Nanobody design against a Clostridium DUF402 domain-containing protein

This site on the Clostridium DUF402 domain-containing protein poses a mixed chemical problem. A strand offers backbone groups for hydrogen bonding, but hydrophobic side chains and aspartates lie close together along it, with an acidic loop and a helix nearby. A binder has to cover the nonpolar surface without stranding polar groups away from water.

Target sequence: MKRKSTDRTYLKRVIDRDFISICVDDYDFKGYITLFKMNKVTQDCIIKYGEKNICVIDNGYKMMQYVPLNENYTLTAFCDKNNKLVQWYFDITYRNGIGDDGIPFYDDLYLDIVILPPSDIHLLDKDELDEARDTKEINDEQYNLACNVANKLMNDISNDRIPLFKRYETDLNHLLELVKR

Starting nanobody: DVQLVESGGGLVQAGGSLRVSCAASGRTSILQYMGWFRQAPGKEREFVAAIIPSGGSTYYADSVKGRFTISRDSAKNTVYLQMNSLKPEDTAVYYCAAGYAIRYTNRGITGRAEYWGQGTQVTVSS

Modelled complex:
């Protein structure tokens, strides 16, 4: 189980960045939304998903991450320099939290779900989850939680029950305005 | 929405101390920071101090470091600014400020104030 910070200071390739966090409590979302804007990078990052090669990091790219406080996942919109959606990325989490400095964090349970627009879904890193249980880095309860949350998310994605997919453009525009100030 | 009400301003002699407070009410659960700005006659409003409710991290302007202390009572949604070793240059209207957004820069953290109080006058006589 790995704790990750939403400000992604561990990404050494990003040398000029903006990071903003907002707290939201409205009818369909309660938690934090962060924007990580990668103004300048030393190298792009291209990920292979099956037969597709997808650039997920380059100059002007953004990661806007939803951190719901009472759920076992986070959801990130990866957007290119023109704010076009590149992918949705679910992290399956044991715990979402807020740091002393106000930066949201999450305890990663290895499983990830990637959706390439419009609907190409990939479940990733099951082998890392299995290994973490086998080496006792996580217990059986944590293992089952990760599997159950992933299965529920896959079902909800397939049945168009992810409301955040419908609001992200509004939220992205809002956060981009806040970062310009 | 969020309302901020300051209290505790007044007249004090140089070298003296004063505490101002700010009570927040309304939709306070979205506040990521609370803090203080001040505006002296004929000058622009300037940052004084801020506190991050989630963990109590504090930030100060260089001009007040070591003299002013910001603190928070989470049960009352109230922040305090203890001002010690006051100078005539500290004379200003002190505004409580709060926001739901924090912008993080290469040099540190800045808060964006969406909510403001009415202000409270602090006057330091020589």
């Amino acid at each position: 189980m790995k704790r990750k910070s939403t400000d992604r200071t561990y990404l050494k390739r990003v040398i000029d960045r903006d990071f903003i966090s907002i707290c939201v409590d409205d009818y369909d979302f309660k938690g934090y939304i962060t924007l990580f804007k990668m103004n300048k990078v030393t190298q792009d990052c291209i990920i292979k998903y099956g037969e597709k090669n997808i650039c997920v990091i380059d100059n002007g790219y953004k990661m806007m991450q939803y951190v719901p406080l009472n759920e076992n996942y986070t959801l990130t919109a990866f957007c290119d320099k023109n704010n076009k959606l590149v992918q949705w990325y679910f992290d399956i989490t044991y715990r979402n939290g807020i740091g002393d400095d106000g930066i949201p964090f999450y305890d990663d349970l290895y499983l990830d779900i990637v959706i390439l627009p419009p609907s190409d879904i990939h479940l990733l890193d099951k082998d890392e989850l299995d290994e973490a249980r086998d080496t006792k880095e996580i217990n059986d309860e944590q293992y089952n939680l990760a599997c159950n949350v992933a299965n529920k998310l896959m079902n909800d994605i397939s049945n168009d029950r992810i409301p955040l997919f419908k609001r992200y453009e509004t939220d992205l525009n809002h956060l981009l305005e806040l970062v310009k100030r | 929405d969020v309302q901020l009400v300051e209290s505790g301003g007044g007249l004090v002699q140089a070298g003296g101390s004063l505490r101002v407070s700010c009570a927040a009410s309304g939709r306070t659960s979205i506040l990521q920071y609370m803090g203080w700005f001040r505006q002296a006659p004929g000058k622009e409003r300037e940052f004084v101090a801020a506190i991050i409710p989630s963990g109590g991290s504090t930030y100060y302007a260089d001009s007040v470091k070591g003299r002013f202390t910001i603190s928070r009572d989470s049960a009352k949604n109230t922040v305090y600014l203890q001002m010690n070793s006051l100078k005539p240059e500290d004379t200003a209207v002190y505004y409580c400020a709060a926001g739901y957004a924090i912008r993080y820069t290469n040099r540190g953290i800045t808060g964006r104030a969406e909510y403001w109080g009415q202000g409270t006058q602090v006057t330091v006589s020589s």

Numbering is sequential along each chain and follows no antibody scheme. At the start, CDR3 pairs with the target strand from Phe19 to Cys23, CDR1 sits near target Cys23 and Asp25, and CDR2 meets the target loop at Asp100 and Asp101. All structures and binding outcomes here are computed, with no measurement behind them.

1. The mutant is p.Arg27Tyr + p.Tyr104Arg + p.Glu114Gln. CDR1 Arg27 hydrogen-bonds to the backbone of target Asp25. In CDR3, Tyr104 lies against target Phe19 and Ile103 and bonds to the backbones of Phe19, Asp101 and Gly102, while Glu114 grazes target Leu178. Taken together, these swaps tend to leave predicted binding alone, and none is kept. Tyr27 retains its backbone bond, and Gln114 has no stable contact. Arg104 keeps only the Phe19 contacts but gains a salt bridge to target Asp7, which may compensate.

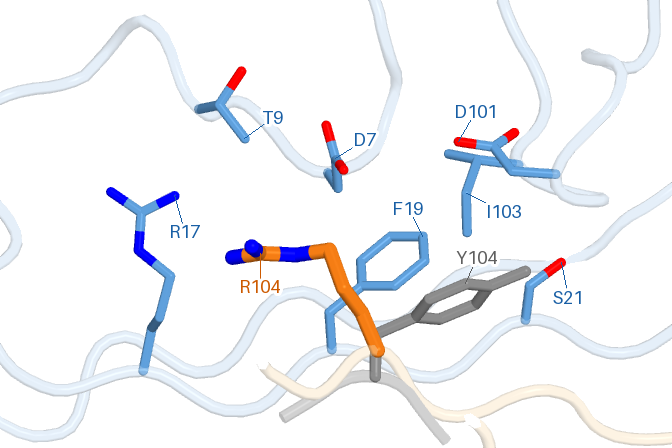
The p.Tyr104Arg swap, with the old side chain gray, the new one orange, and target residues including Asp7, Phe19 and Ile103 blue. The close-ups each come from a single predicted structure, whose polar contacts are dashed; the description keeps to bonds found in a majority of the models.

2. In p.Ser29Phe + p.Ile102Leu + p.Arg103His, CDR1 Ser29 starts out grazing target Cys23 and Asp25. CDR3 Ile102 pairs with the backbone of target Ser21, and Arg103 forms a salt bridge to target Asp18 and contacts Ile20 and Val179. Predicted binding with these swaps improves, and the mutant becomes the working design. Phe29 covers target Cys23 and Asp25, Leu102 adds packing against target Gly102, and His103 hydrogen-bonds to Asp18 while keeping the nonpolar contacts. Binder Asn106 gains bonds to the target backbone at Ile15 and Arg17. Better packing may outweigh the lost salt bridge, though no swap is isolated.

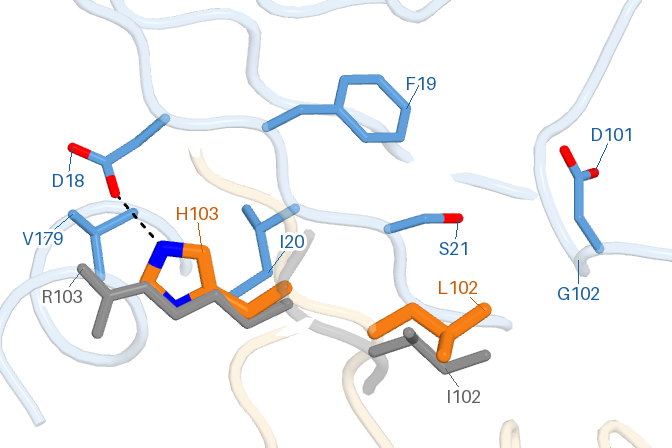
The p.Arg103His and p.Ile102Leu swaps beside target Asp18, Ile20, Ser21, Gly102 and Val179.

3. The swaps p.Ile30Val + p.Gly55Asp + p.Thr105Gly alter glancing contacts: CDR1 Ile30 with target Cys23, CDR2 Gly55 with target Gly99 and Asp100, and CDR3 Thr105 with target Arg17 and Asp18. This mutant's computed affinity probably sinks far below that of the working design. No reliable bound structure emerges, so contacts cannot explain the drop. Repulsion between Asp55 and the acidic loop is one possibility, and a floppier CDR3 is another.

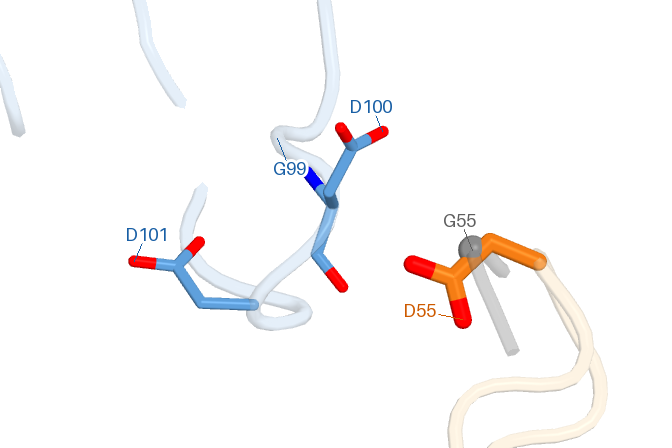
The p.Gly55Asp swap near target Gly99, Asp100 and Asp101.

4. The mutant p.Ile52Tyr + p.Gly55Arg + p.Gly56Tyr changes CDR2, where Ile52 rests against target Asp101 and both glycines skim target Asp100. The model suggests that it leaves affinity far lower than before. Again the binder cannot be placed with confidence. Large side chains replacing adjacent glycines may distort the turn or crowd the target loop.

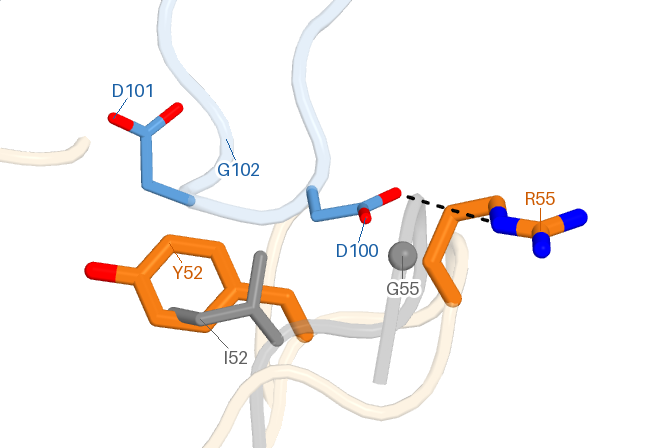
The p.Gly55Arg and p.Ile52Tyr swaps near target Asp100, Asp101 and Gly102.

5. In p.Ser57Thr + p.Thr110Val + p.Glu114Asp, CDR2 Ser57 initially bonds to the backbone of target Asp100, while CDR3 Thr110 and Glu114 make no lasting contact. Predicted binding after these swaps is tentatively improved, and all are carried forward. Thr57 keeps the bond, Val110 stays off the target, and Asp114 forms a salt bridge with target Arg181. That charge pair and the stiffer, branched threonine could both contribute.

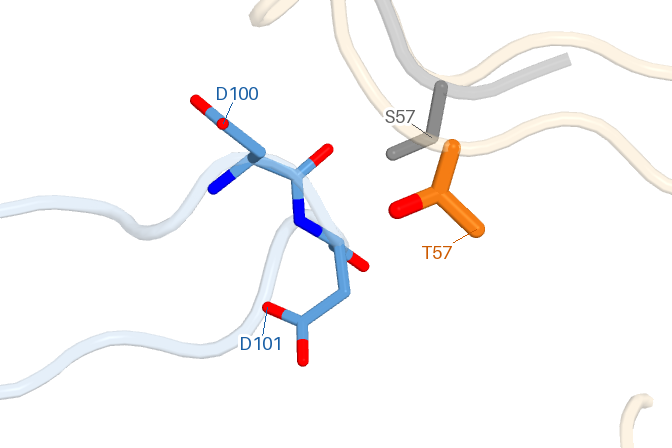
The p.Ser57Thr swap beside target Asp100 and Asp101.

6. The mutant is p.Ile30Val + p.Ser54Asn + p.Leu102Arg. Ile30 brushes target Cys23, CDR2 Ser54 bonds to the backbone of target Gly99, and Leu102 engages target Ser21 and Gly102. With these swaps, the modelled association seems to deteriorate sharply. Val30 and Asn54 lean on target Cys23 and Ile98 respectively, but Arg102 loses the strand pairing, and binder Tyr104 loses its bond to target Asp101. A long, charged side chain probably fits poorly at 102.

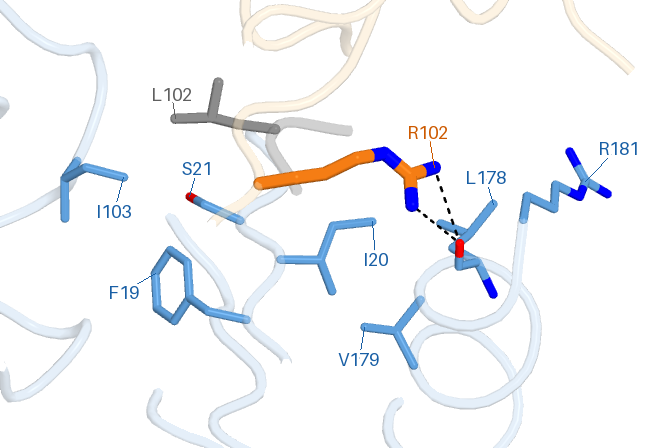
The p.Leu102Arg swap among target Phe19, Ile20, Ser21 and Ile103.

7. The swaps p.Pro53Leu + p.Gly99Ala + p.Ile109Leu affect CDR2 and CDR3 residues with no persistent target contact. Considered as a set, they tend to improve predicted binding, and they join the working design. The new residues also stay clear of the target, and binder Ser54 loses its bond to target Gly99, so contacts do not explain the gain. An effect on loop shape is possible.

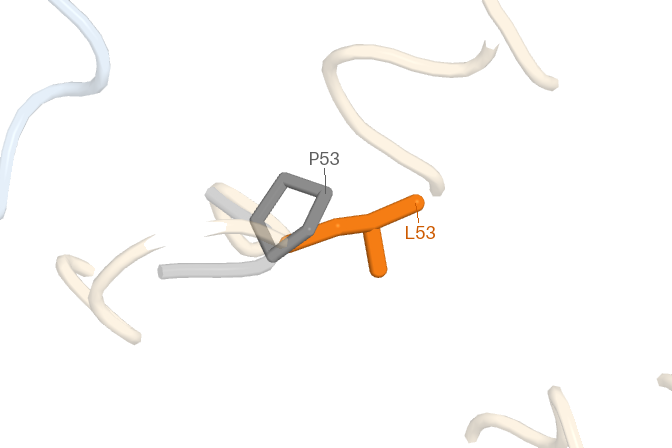
The p.Pro53Leu swap, with no target residue near enough to draw.

8. The mutant is p.Ile52Arg + p.Leu102Gln + p.Asn106Tyr. Ile52 touches target Asp101, Leu102 meets target Ser21 and Gly102, and CDR3 Asn106 bonds to the target backbone at Ile15 and Arg17. Computed binding with these swaps worsens greatly. Arg52 and Gln102 add hydrogen bonds to the target backbone from Asp100 to Gly102, but binder Thr57 loses one there, and Tyr106 trades the asparagine's bonds for contact with target Asp16. The new polar contacts may not repay the cost of shedding water.

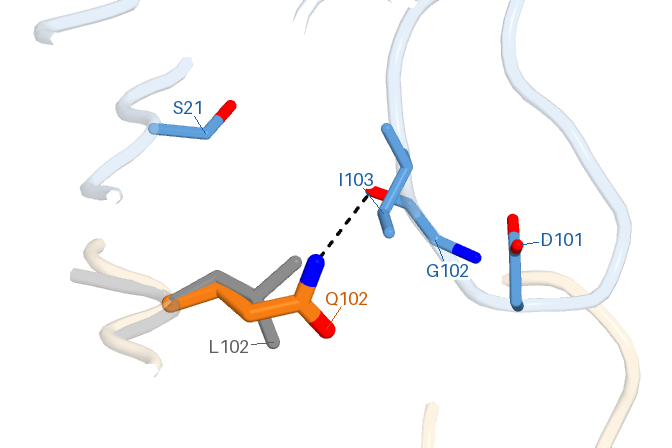
The p.Leu102Gln swap beside target Ser21, Asp101, Gly102 and Ile103.

9. In p.Ser54Leu + p.Gly56Asp + p.Leu102Phe, the original Ser54 and Gly56 skim the target's acidic loop, and Leu102 sits against target Gly102. The mutant's predicted affinity probably falls far below the working design's. Leu54 reaches target Ile98, while Asp56 finds no partner. Phe102 keeps the strand pairing but shifts onto target Ile103, and binder Ile52 and Tyr104 lose their contacts with target Asp101. The ring may be too bulky here, and the added acid may repel the loop.

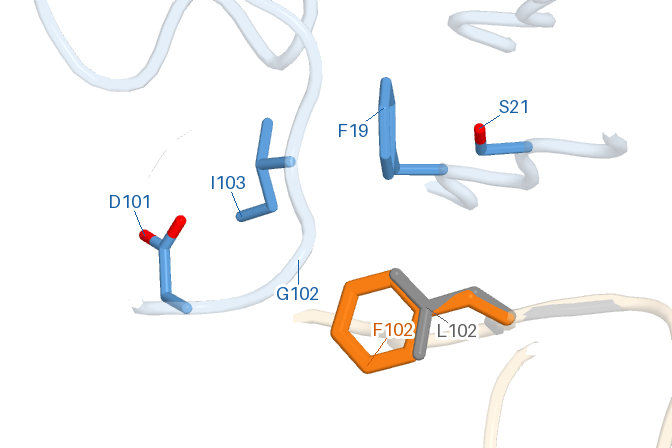
The p.Leu102Phe swap among target Ser21, Asp101, Gly102 and Ile103.

10. The mutant is p.Ile52Tyr + p.Thr57His + p.Tyr104Leu. Ile52 contacts target Asp101, Thr57 bonds to the backbone of target Asp100, and Tyr104 spans target Phe19, Ile103 and Asp101. The model suggests that affinity ends up much lower than before. Tyr52 and Leu104 preserve the packing, but the hydrogen bonds from positions 57 and 104 to the acidic loop disappear. Packing alone seems a poor substitute for them.

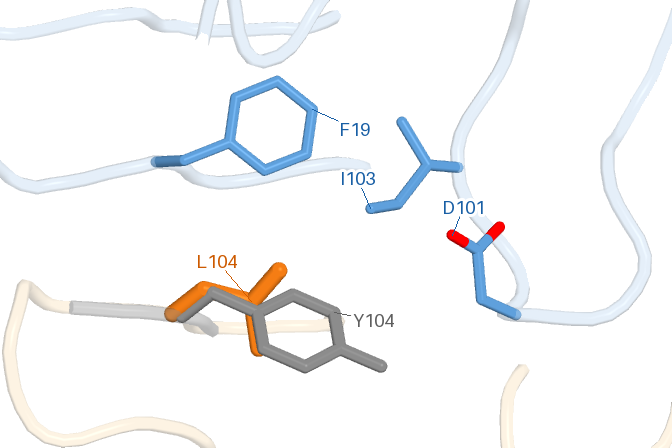
The p.Tyr104Leu swap beside target Phe19, Asp101 and Ile103.

11. In p.Ile30Thr + p.Ser54Asn + p.Tyr100Phe, Ile30 and Ser54 begin with only light contacts, while CDR3 Tyr100 rests on target Ile22 and Leu178 and bonds to His174. Predicted binding after these swaps is tentatively unchanged, and the working design stands. Thr30 still grazes target Cys23, Phe100 keeps only target Leu178, and Asn54 bonds to target Tyr32 and lies against Ile98. Gains and losses may cancel, so the tyrosine hydroxyl is not shown to be dispensable.

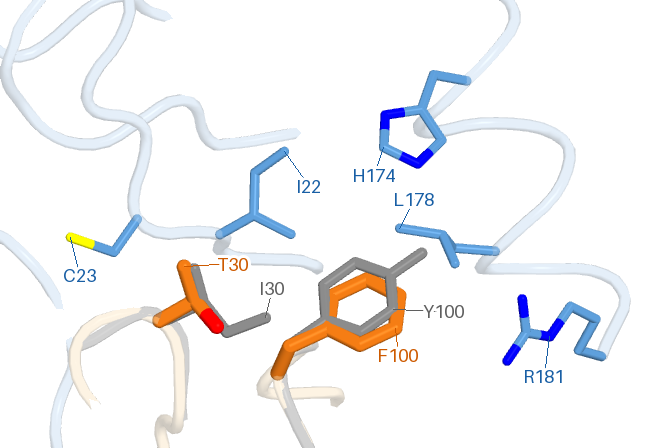
The p.Tyr100Phe and p.Ile30Thr swaps near target Ile22, Cys23, His174 and Leu178.

12. The swaps p.Ala101Trp + p.Tyr104Met + p.Thr105Leu all lie in CDR3. Ala101 touches target Leu178, Tyr104 links target Phe19, Ile103 and Asp101, and Thr105 skims target Arg17 and Asp18. Together they tend to worsen predicted binding. Trp101 spreads over target Ile20, Leu178 and Arg181, but Met104 holds only Phe19, and Leu105 remains peripheral. Binder Gln32, Asn106 and Arg112 lose bonds to the target backbone, suggesting that the added bulk shifts the fit.

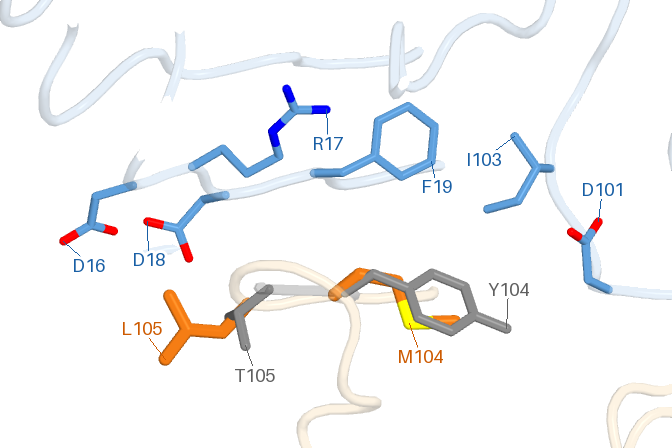
The p.Tyr104Met and p.Thr105Leu swaps near target Arg17, Asp18, Phe19 and Ile103.

13. The mutant is p.Gly55Ser + p.Gly56Trp + p.Tyr104Arg. Both glycines brush target Asp100, and Tyr104 covers target Phe19 and Ile103 while bonding to Asp101. Modelled binding with these swaps worsens. Ser55 gains a bond to the backbone of target Asp100, but Trp56 has no stable partner. Arg104 loses the Phe19 packing and the Asp101 bond without the salt bridge seen in mutant 1, which may explain the different outcome, as may the altered glycines.

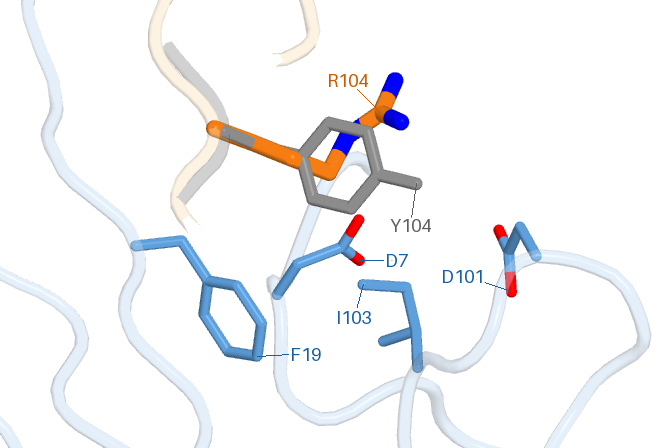
The p.Tyr104Arg swap with target Asp7, Phe19, Asp101 and Ile103.

14. In p.Ser54Ala + p.Tyr104Trp + p.Arg112Pro, Ser54 begins by grazing target Ile98, Tyr104 has the contacts just described, and CDR3 Arg112 bonds to the backbone of target Leu178 and lies along Arg181. The mutant's computed affinity probably drops below the working design's. Ala54 meets target Ile98, and Pro112 engages Arg181 but gives up Leu178. Trp104 keeps the nonpolar contacts without the bond to target Asp101, so an aromatic ring alone may not replace tyrosine.

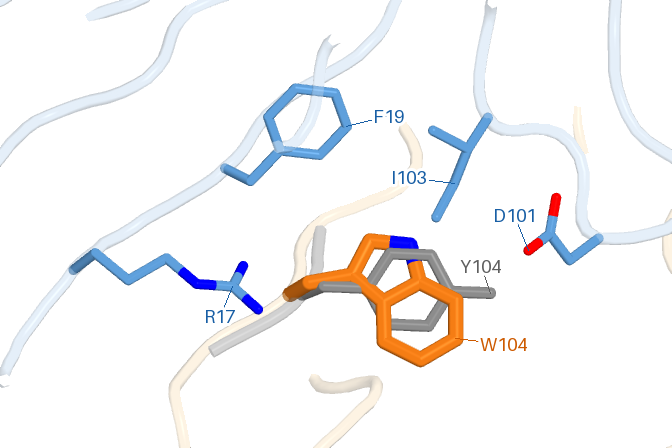
The p.Tyr104Trp swap beside target Arg17, Phe19, Asp101 and Ile103.

15. The mutant is p.Gln32Tyr + p.Leu102Ile + p.His103Tyr. CDR1 Gln32 and CDR3 Leu102 bond to the backbone of target Ser21, and His103 contacts target Asp18, Ile20 and Val179. The model suggests that these swaps leave affinity far lower. Ile102 and Tyr103 preserve the earlier contacts, and the new tyrosine at 32 touches a broad target patch including Ser21, Cys23 and Ile98. Contacts do not readily explain the loss, though crowding by that ring is plausible.

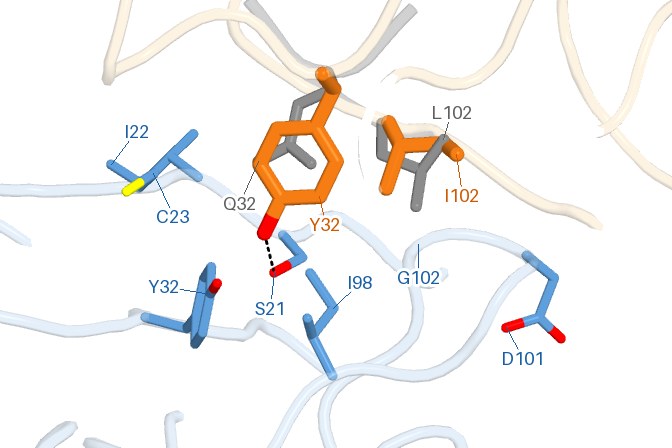
The p.Gln32Tyr and p.Leu102Ile swaps among target Ser21, Cys23, Tyr32, Ile98 and Gly102.

16. In p.Ser54Pro + p.Gly55Gln + p.Tyr104Thr, Ser54 and Gly55 start at the edge of the acidic loop, and Tyr104 bridges target Phe19, Ile103 and Asp101. With these swaps, the predicted association seems to deteriorate. Gln55 settles against target Gly99 and Asp100, but Pro54 makes no lasting contact, and Thr104 retains only backbone pairing with Phe19. Threonine is probably too short to stand in for the ring, and proline may also reshape CDR2.

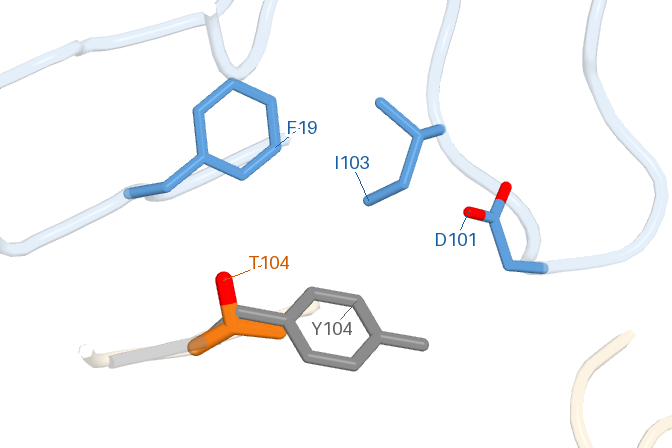
The p.Tyr104Thr swap beside target Phe19, Asp101 and Ile103.

The best design overall is mutant 7, which is predicted to bind far better than the start. It carries p.Ser29Phe + p.Pro53Leu + p.Ser57Thr + p.Gly99Ala + p.Ile102Leu + p.Arg103His + p.Ile109Leu + p.Thr110Val + p.Glu114Asp.

Final nanobody: DVQLVESGGGLVQAGGSLRVSCAASGRTFILQYMGWFRQAPGKEREFVAAIILSGGTTYYADSVKGRFTISRDSAKNTVYLQMNSLKPEDTAVYYCAAAYALHYTNRGLVGRADYWGQGTQVTVSS

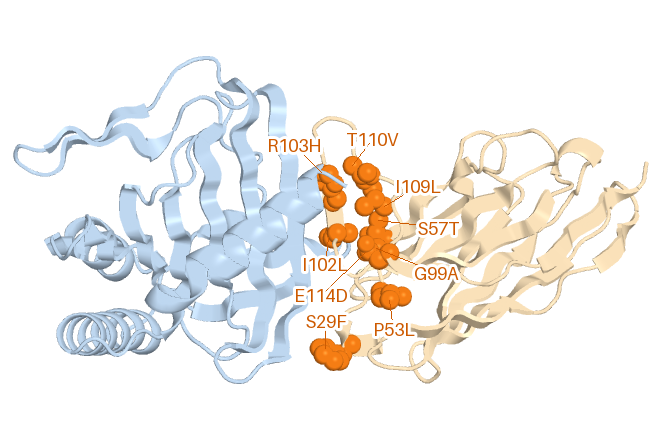
The whole final complex, with the target pale blue, the binder pale orange and the side chains that differ from the start as orange spheres.

The predictions favor a CDR3 that pairs its backbone with target Phe19 and Ser21 and carries side chains matched to the surface around them. At binder position 102 that means a medium aliphatic residue such as leucine, lying against target Gly102. Histidine suits 103, where it bonds to target Asp18 and covers Ile20 and Val179. Tyrosine suits 104, combining packing against target Phe19 and Ile103 with a bond to the Asp101 backbone, and no mutant that replaces it comes out ahead. An aromatic residue at 100, along with binder Ala101 and Arg112, meets the helix at target Leu178, while binder Asn106 holds the backbone of target Ile15 and Arg17.

Outside CDR3, the predictions favor a compact CDR2, with Ile52 against target Asp101, glycines at 55 and 56, and Thr57 bonded to the backbone of target Asp100. In CDR1 they favor Phe29 over target Asp25 and Gln32 bonded to target Ser21. Because every swap comes in a group, these preferences are inferences. On that evidence, avoid charged, polar or aromatic residues at 102, bulky ones at 32 and 52, replacement of the CDR2 glycines, and extra contact gained at the cost of existing hydrogen bonds to the target's backbone.